# Mutating a minibinder against a SpaA-like domain

Target, a SpaA-like prealbumin fold domain-containing protein from Flavonifractor sp. An306: MTIENLLPGVYTVTEQSVPENYILDTTPQQVTLEPNRDATVQFQNYKRPTLTIHKVDINGNALTGAIFEVKTKAGVKIGAFPVGQDGSITIENIHLDEGYYIVTEIQAPEGYILDSTPHEVYLRPGKTTEITIENEKKPGLTIRKIDSVTGNALQGAKFELWVLPQDARQIKRGDHYGRARPCY

Starting binder, 67 residues: MKKKLVFHKQPVKGITEEIKEIVLKVFEENALKYIQTKEEKEELKEIIKESKEKNFDFIPYHTLVDE

Structure prediction before any mutation:
């Protein structure tokens, strides 16, 4: 954009609009116009932050069916974001200021253990931030009843299965996530 | 000082209808906390309706923007 036939003087230039997904620079630039001398001012804009979340198993294989909640560090919940067919989601057009955000899994892939451990990420204008989040698979239990002498399978039995809510959960959390024993 | 509620669309493909229902429910519950005007309430209803249509593969989210 060129503006012609201005009188000499001190001017301020303020950016009024930007293309979609760019951050407006509201800082006025001052320019002095002198006789017989054209001037140029330049505005630079950053894109809004982009966040990519990858959902994987313990071997790094992509998993589908996960949903992540993203909120600001202050606790403003922005939305729930499901991963796509490739086990990933890229959140574009985030109208978020530079800062810290919390990513929390709110739904696990089918057959996997939900892990709602909060993940803090720092989002920066002009940058894509990537985070990889791993889930462990739900175990199965096979109960076999056999004749003690022949080893033949026996039918018609009923069983009760009881969970120890603290011990069962704490053992899994301590062995894998919490590291309850001091190993360091 | 005053924050404005703004809705956005996130393209997504290959999610089940069950997953989409969960996402929309969470989105609506969170956005309702910040609705201040009839216009914002109508925008919320419209973007949820639009997201449910088979022709539009997106999920909605929101931000709070300084006025």
């Amino acid at each position: 954009m060129t503006i012609e036939n201005l009188l000499p003087g001190v001017y301020t230039v303020t950016e009024q609009s930007v293309p979609e997904n760019y951050i407006l620079d509201t800082t006025p630039q001052q320019v002095t116009l002198e006789p017989n001398r054209d001037a140029t001012v330049q505005f630079q804009n950053y894109k809004r932050p982009t966040l990519t979340i990858h959902k994987v198993d313990i071997n790094g294989n992509a998993l589908t069916g996960a949903i992540f909640e993203v909120k600001t560090k202050a606790g403003v919940k922005i939305g729930a974001f499901p991963v796509g067919q490739d086990g990933s989601i890229t959140i574009e057009n985030i109208h978020l200021d530079e800062g810290y955000y919390i990513v929390t899994e709110i739904q696990a892939p089918e057959g996997y253990i939900l892990d709602s451990t909060p993940h803090e990420v720092y989002l920066r204008p002009g940058k894509t931030t990537e985070i990889t989040i791993e889930n462990e698979k739900k175990p199965g239990l096979t109960i076999r009843k056999i004749d003690s002498v022949t080893g033949n399978a026996l039918q018609g039995a009923k069983f009760e299965l009881w969970v120890l809510p603290q011990d069962a959960r704490q053992i899994k959390r301590g062995d894998h996530y919490g590291r309850a024993r001091p190993c360091y | 000082m005053k924050k404005k509620l703004v809705f956005h669309k996130q393209p997504v493909k290959g999610i089940t209808e069950e997953i989409k229902e969960i996402v929309l429910k969470v989105f609506e519950e969170n956005a309702l906390k910040y609705i201040q005007t009839k216009e914002e309430k109508e925008e919320l209803k419209e973007i949820i309706k639009e997201s449910k249509e088979k022709n539009f593969d997106f999920i909605p989210y929101h931000t709070l923007v300084d006025e």

The site centers on target strand residues I67, I78, A80, F81 and P82, flanked by loops carrying V76, Q85 and H95. The binder covers it with its first helix, a loop and two strands.

Every structure and every verdict on binding here is computed rather than measured. Each variant is compared with the template, the best design so far.

## Y34->D/T63->E

The calculation strongly disfavors Y34->D/T63->E. In the template, binder Y34 rests on target V76 and binder T63 on target H95, but the variant has no reliable pose. Two new negative charges may disrupt this packing, though neither can be blamed individually.

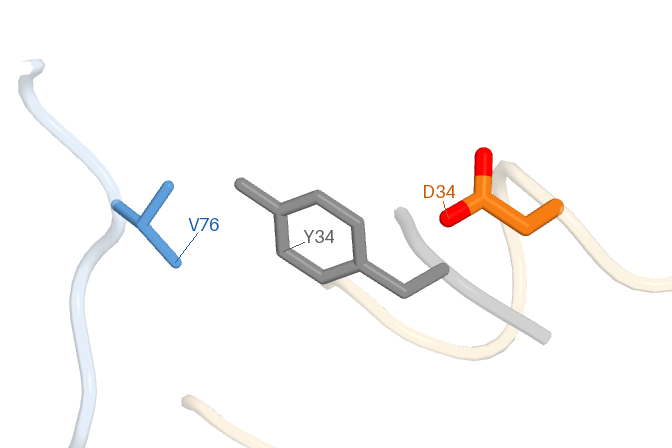
Y34->D, overlaid on the template pose near target V76, with the old side chain gray, the new one orange and target residues blue. Each close-up shows one of several predicted models, with close polar atoms joined by dashes; the text goes by what most predictions agree on, which may be fewer bonds.

## N30->V

N30->V has a large negative predicted effect. Helix residue N30 lies against target K77, and with valine no convincing complex emerges. A branched, nonpolar side chain may be a poor neighbor for that lysine.

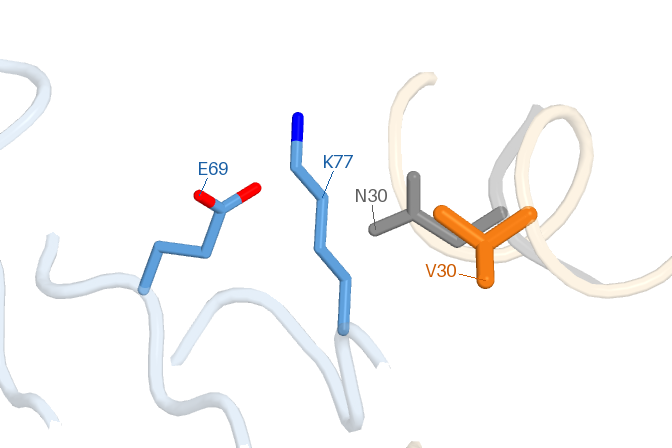
N30->V, overlaid on the template pose near target E69 and K77.

## I15->M

With I15->M, the prediction is essentially unchanged. Both hydrophobic side chains reach target P82 from the binder's loop. Binder K13 loses its backbone hydrogen bond to target Q85, and binder I59 its contact with P82, at no evident cost. The template keeps I15.

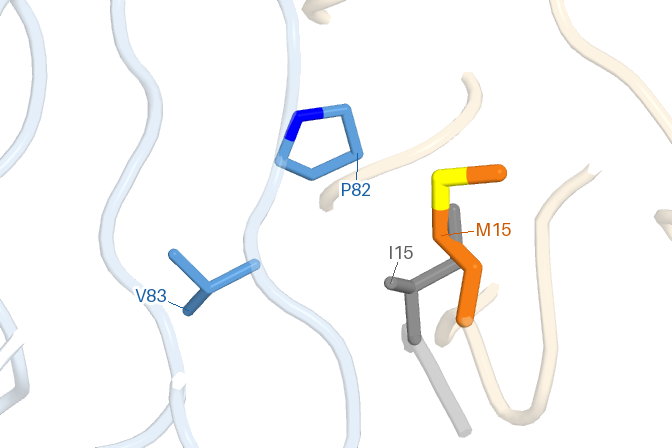
I15->M beside target P82 and V83.

## I19->L

I19->L is disfavored by the calculation. From the helix, isoleucine touches target G65, I67 and P82, whereas leucine reaches only the first two. The binder's K13 bond to target Q85 also disappears. Leucine's different branching seems to fit less well, so I19 stays.

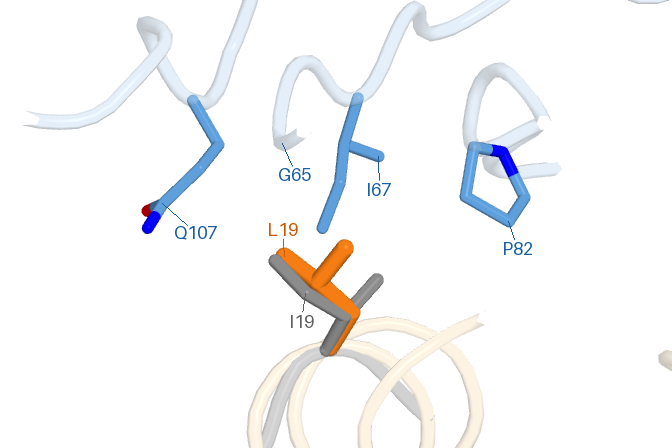
I19->L among target G65, I67, P82 and Q107.

## L64->G

For L64->G, the predicted effect is strongly negative. L64, on the binder's second strand, covers target V76, and the variant finds no dependable pose. Glycine removes the side chain and probably loosens the strand too.

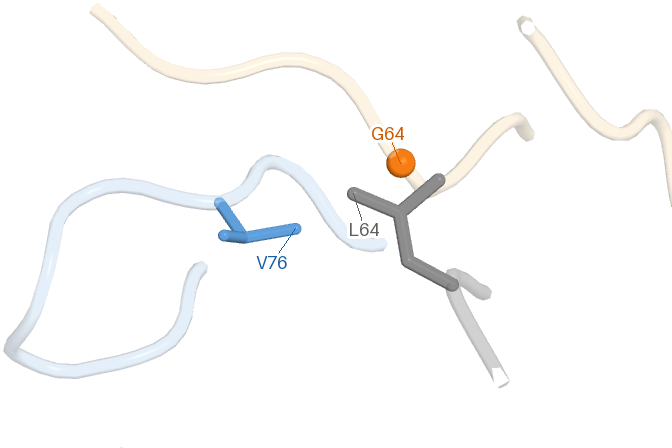
L64->G beside target V76.

## G14->Y

G14->Y is heavily disfavored by the calculation. The binder's loop glycine only grazes target Q85, yet tyrosine leaves the pose uncertain. The loop may need glycine's backbone freedom or lack room for a ring.

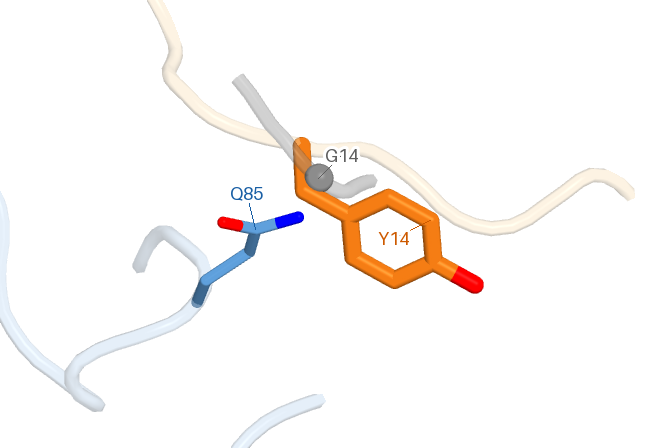
G14->Y, overlaid on the template pose near target Q85.

## Y61->H

The calculation is indifferent to Y61->H. Histidine preserves this strand position's packing against target I78 and F81 but drops tyrosine's hydrogen bond to the target I94 backbone. The ring's packing may matter more than that bond. Y61 is retained.

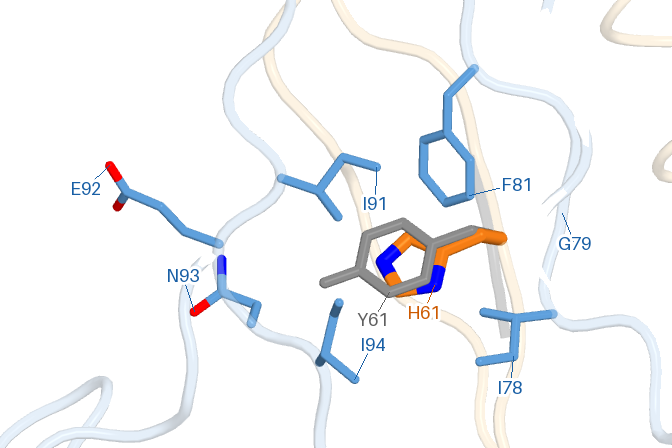
Y61->H with target I78, F81 and I94.

## E18->K/T63->H

E18->K/T63->H is favored by the calculation and becomes the template. Helix position 18 has no persistent target contact before or after. On the strand, threonine simply lies against target H95, while histidine also reaches L96 and hydrogen-bonds to the H95 backbone. These contacts could help, but the paired change cannot assign credit.

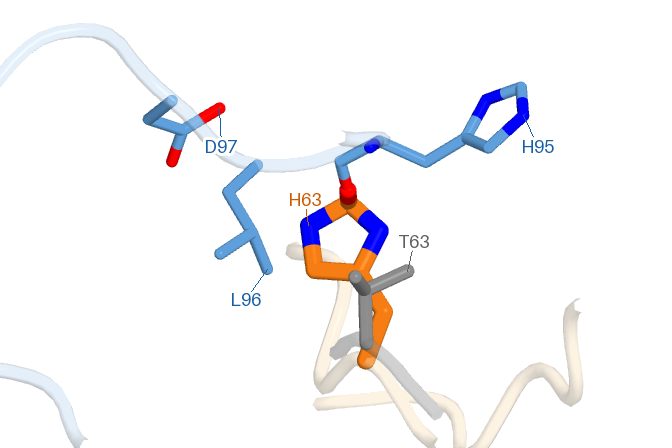
T63->H beside target H95, L96 and D97.

## H63->K

The predicted effect of H63->K is sharply negative. Histidine's contacts with target H95 and L96 give way to an unresolved pose, even though acidic target D97 is nearby. A long, flexible, charged side chain may suit this spot less than a compact one.

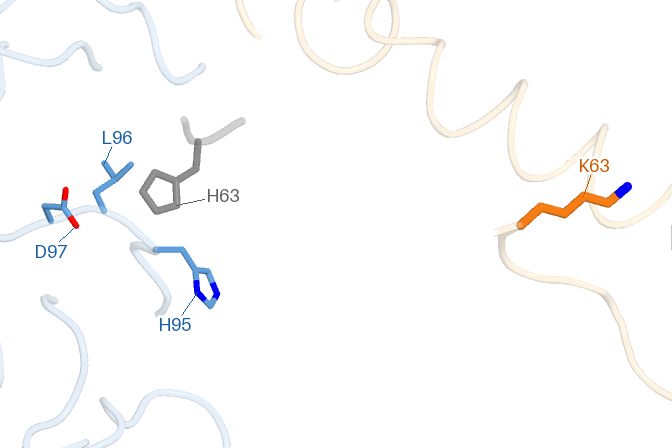
H63->K, overlaid on the template pose near target H95, L96 and D97.

## H62->L

H62->L has a positive predicted effect and joins the template. Leucine gives up histidine's side-chain hydrogen bonds to the backbone of target K77 and I78. It keeps both the packing on I78 and the backbone-to-backbone bond with it. A nonpolar side chain plausibly suits this hydrophobic neighbor better.

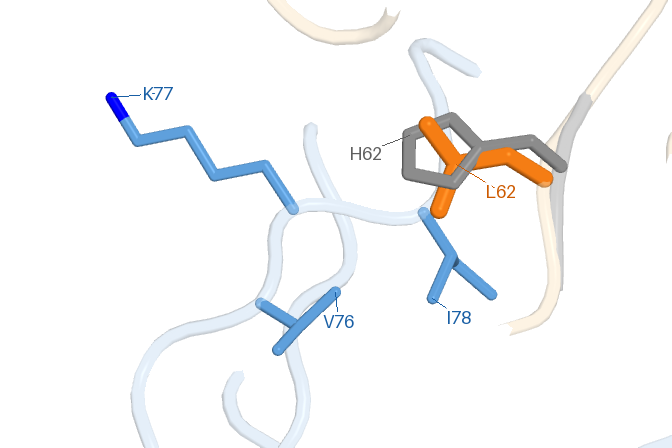
H62->L beside target V76, K77 and I78.

## H63->T

The reversion H63->T is neutral in the calculation. Threonine touches target L96 in place of histidine's packing and hydrogen bond at H95. Binder N30 also loses a bond to target E69, and binder Y61 a contact with target I94. H63 stays, although this result casts doubt on its part in the earlier gain.

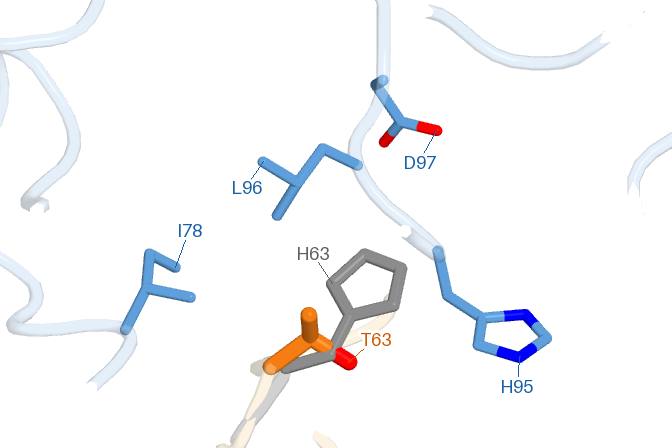
H63->T near target I78, H95, L96 and D97.

## L64->M

L64->M makes little predicted difference. Methionine only brushes target V76, which leucine packs against. Elsewhere, binder N30 switches its hydrogen bond from target E69 to the K77 backbone, and binder Y61 loses its bond to target I94. Given the glycine result, a substantial side chain may matter more here than tight contact. L64 remains.

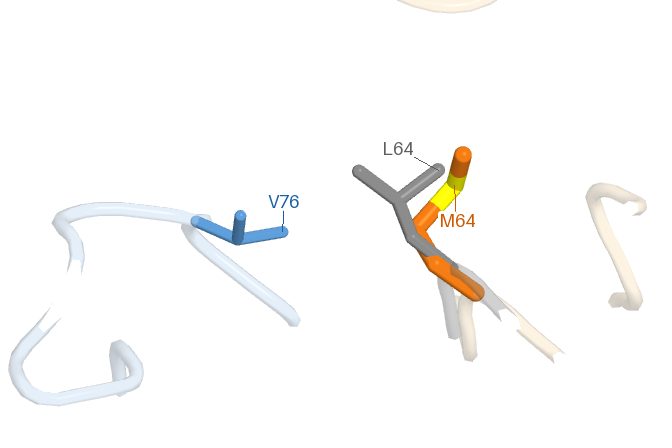
L64->M beside target V76.

## I19->Q

The calculation favors I19->Q, which enters the template. Glutamine keeps isoleucine's contacts with target G65, I67 and P82 and adds hydrogen bonds to the backbone of A66 and V83. Unlike leucine, it appears to preserve the fit while its amide satisfies nearby polar groups.

Other contacts shift too. Binder I22 reaches target Q107, binder H63 bonds to target D97, and binder Y61 trades bonds to target N93 and I94 for packing on H95.

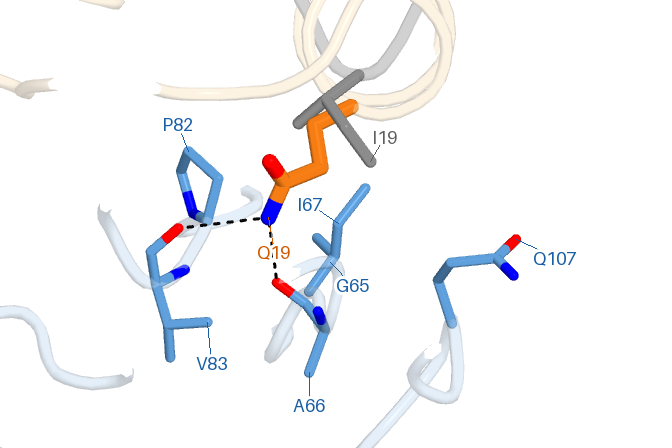
I19->Q among target G65, A66, I67, P82 and V83.

## N55->P

For N55->P, the predicted effect is large and negative. Neither residue holds a contact with the target from this binder loop. Yet binder V12 leaves target P82 and binder Q19 loses target G65 and A66, while binder N30 gains a bond to target K77. Proline's rigid backbone may distort the binder from a distance.

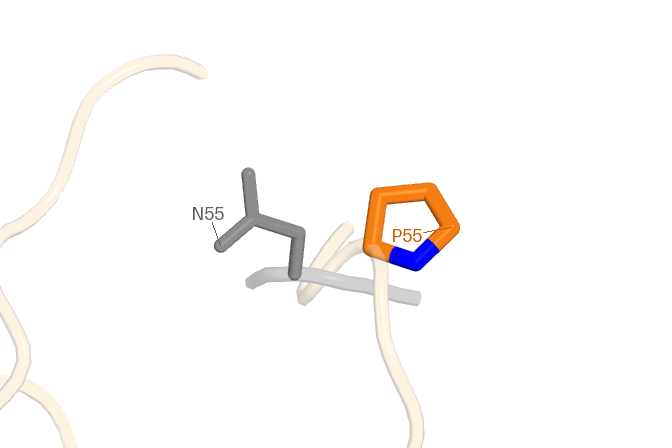
N55->P, with no target residue close enough to draw.

## H63->T with Q19 present

On this template, H63->T leaves the prediction about level. Threonine exchanges histidine's hydrogen bond to target D97 for packing on H95 and L96, while binder Y61 and L62 lose contact with target H95 and I78, respectively. The D97 bond seems dispensable, but H63 is kept.

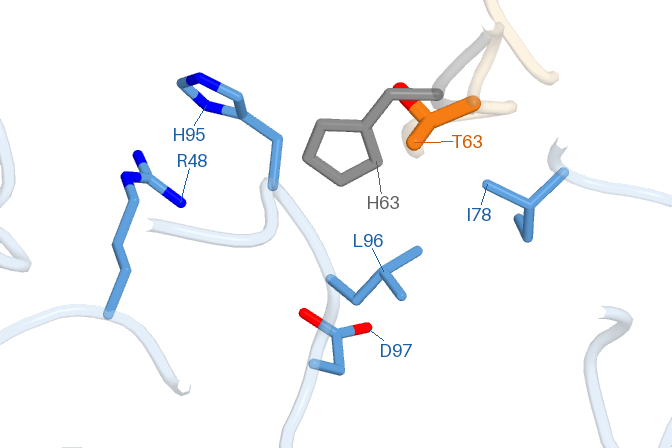
H63->T near target R48, I78, H95, L96 and D97.

## The resulting design

The best design carries E18->K/I19->Q/H62->L/T63->H. It is strongly favored over the start, and its modeled interface is confident, with binder K18 now touching target Q107.

Final sequence: MKKKLVFHKQPVKGITEKQKEIVLKVFEENALKYIQTKEEKEELKEIIKESKEKNFDFIPYLHLVDE

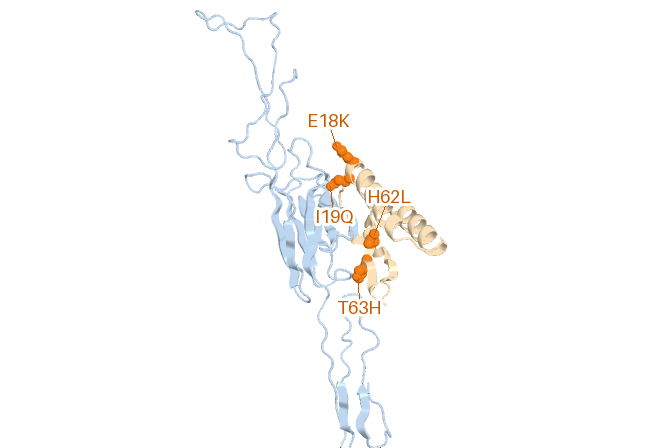
The final complex, with the target pale blue, the binder pale orange and the mutated side chains as orange spheres.

## What this target wants

The predictions favor hydrophobic coverage of target I67, A80, F81 and P82, supplied by binder I15, I22, V23, V26 and I59. At binder position 19, they prefer glutamine, which both packs and bonds to the target backbone.

Along the binder's second strand, they favor a ring at 61, leucine at 62 against target I78, histidine or threonine at 63, and leucine or methionine at 64 near target V76.

They argue for keeping binder G14, N30 and N55, where tyrosine, valine and proline respectively fare badly. Leucine at 19, lysine at 63, glycine at 64 and the acidic pair at 34 and 63 are also disfavored.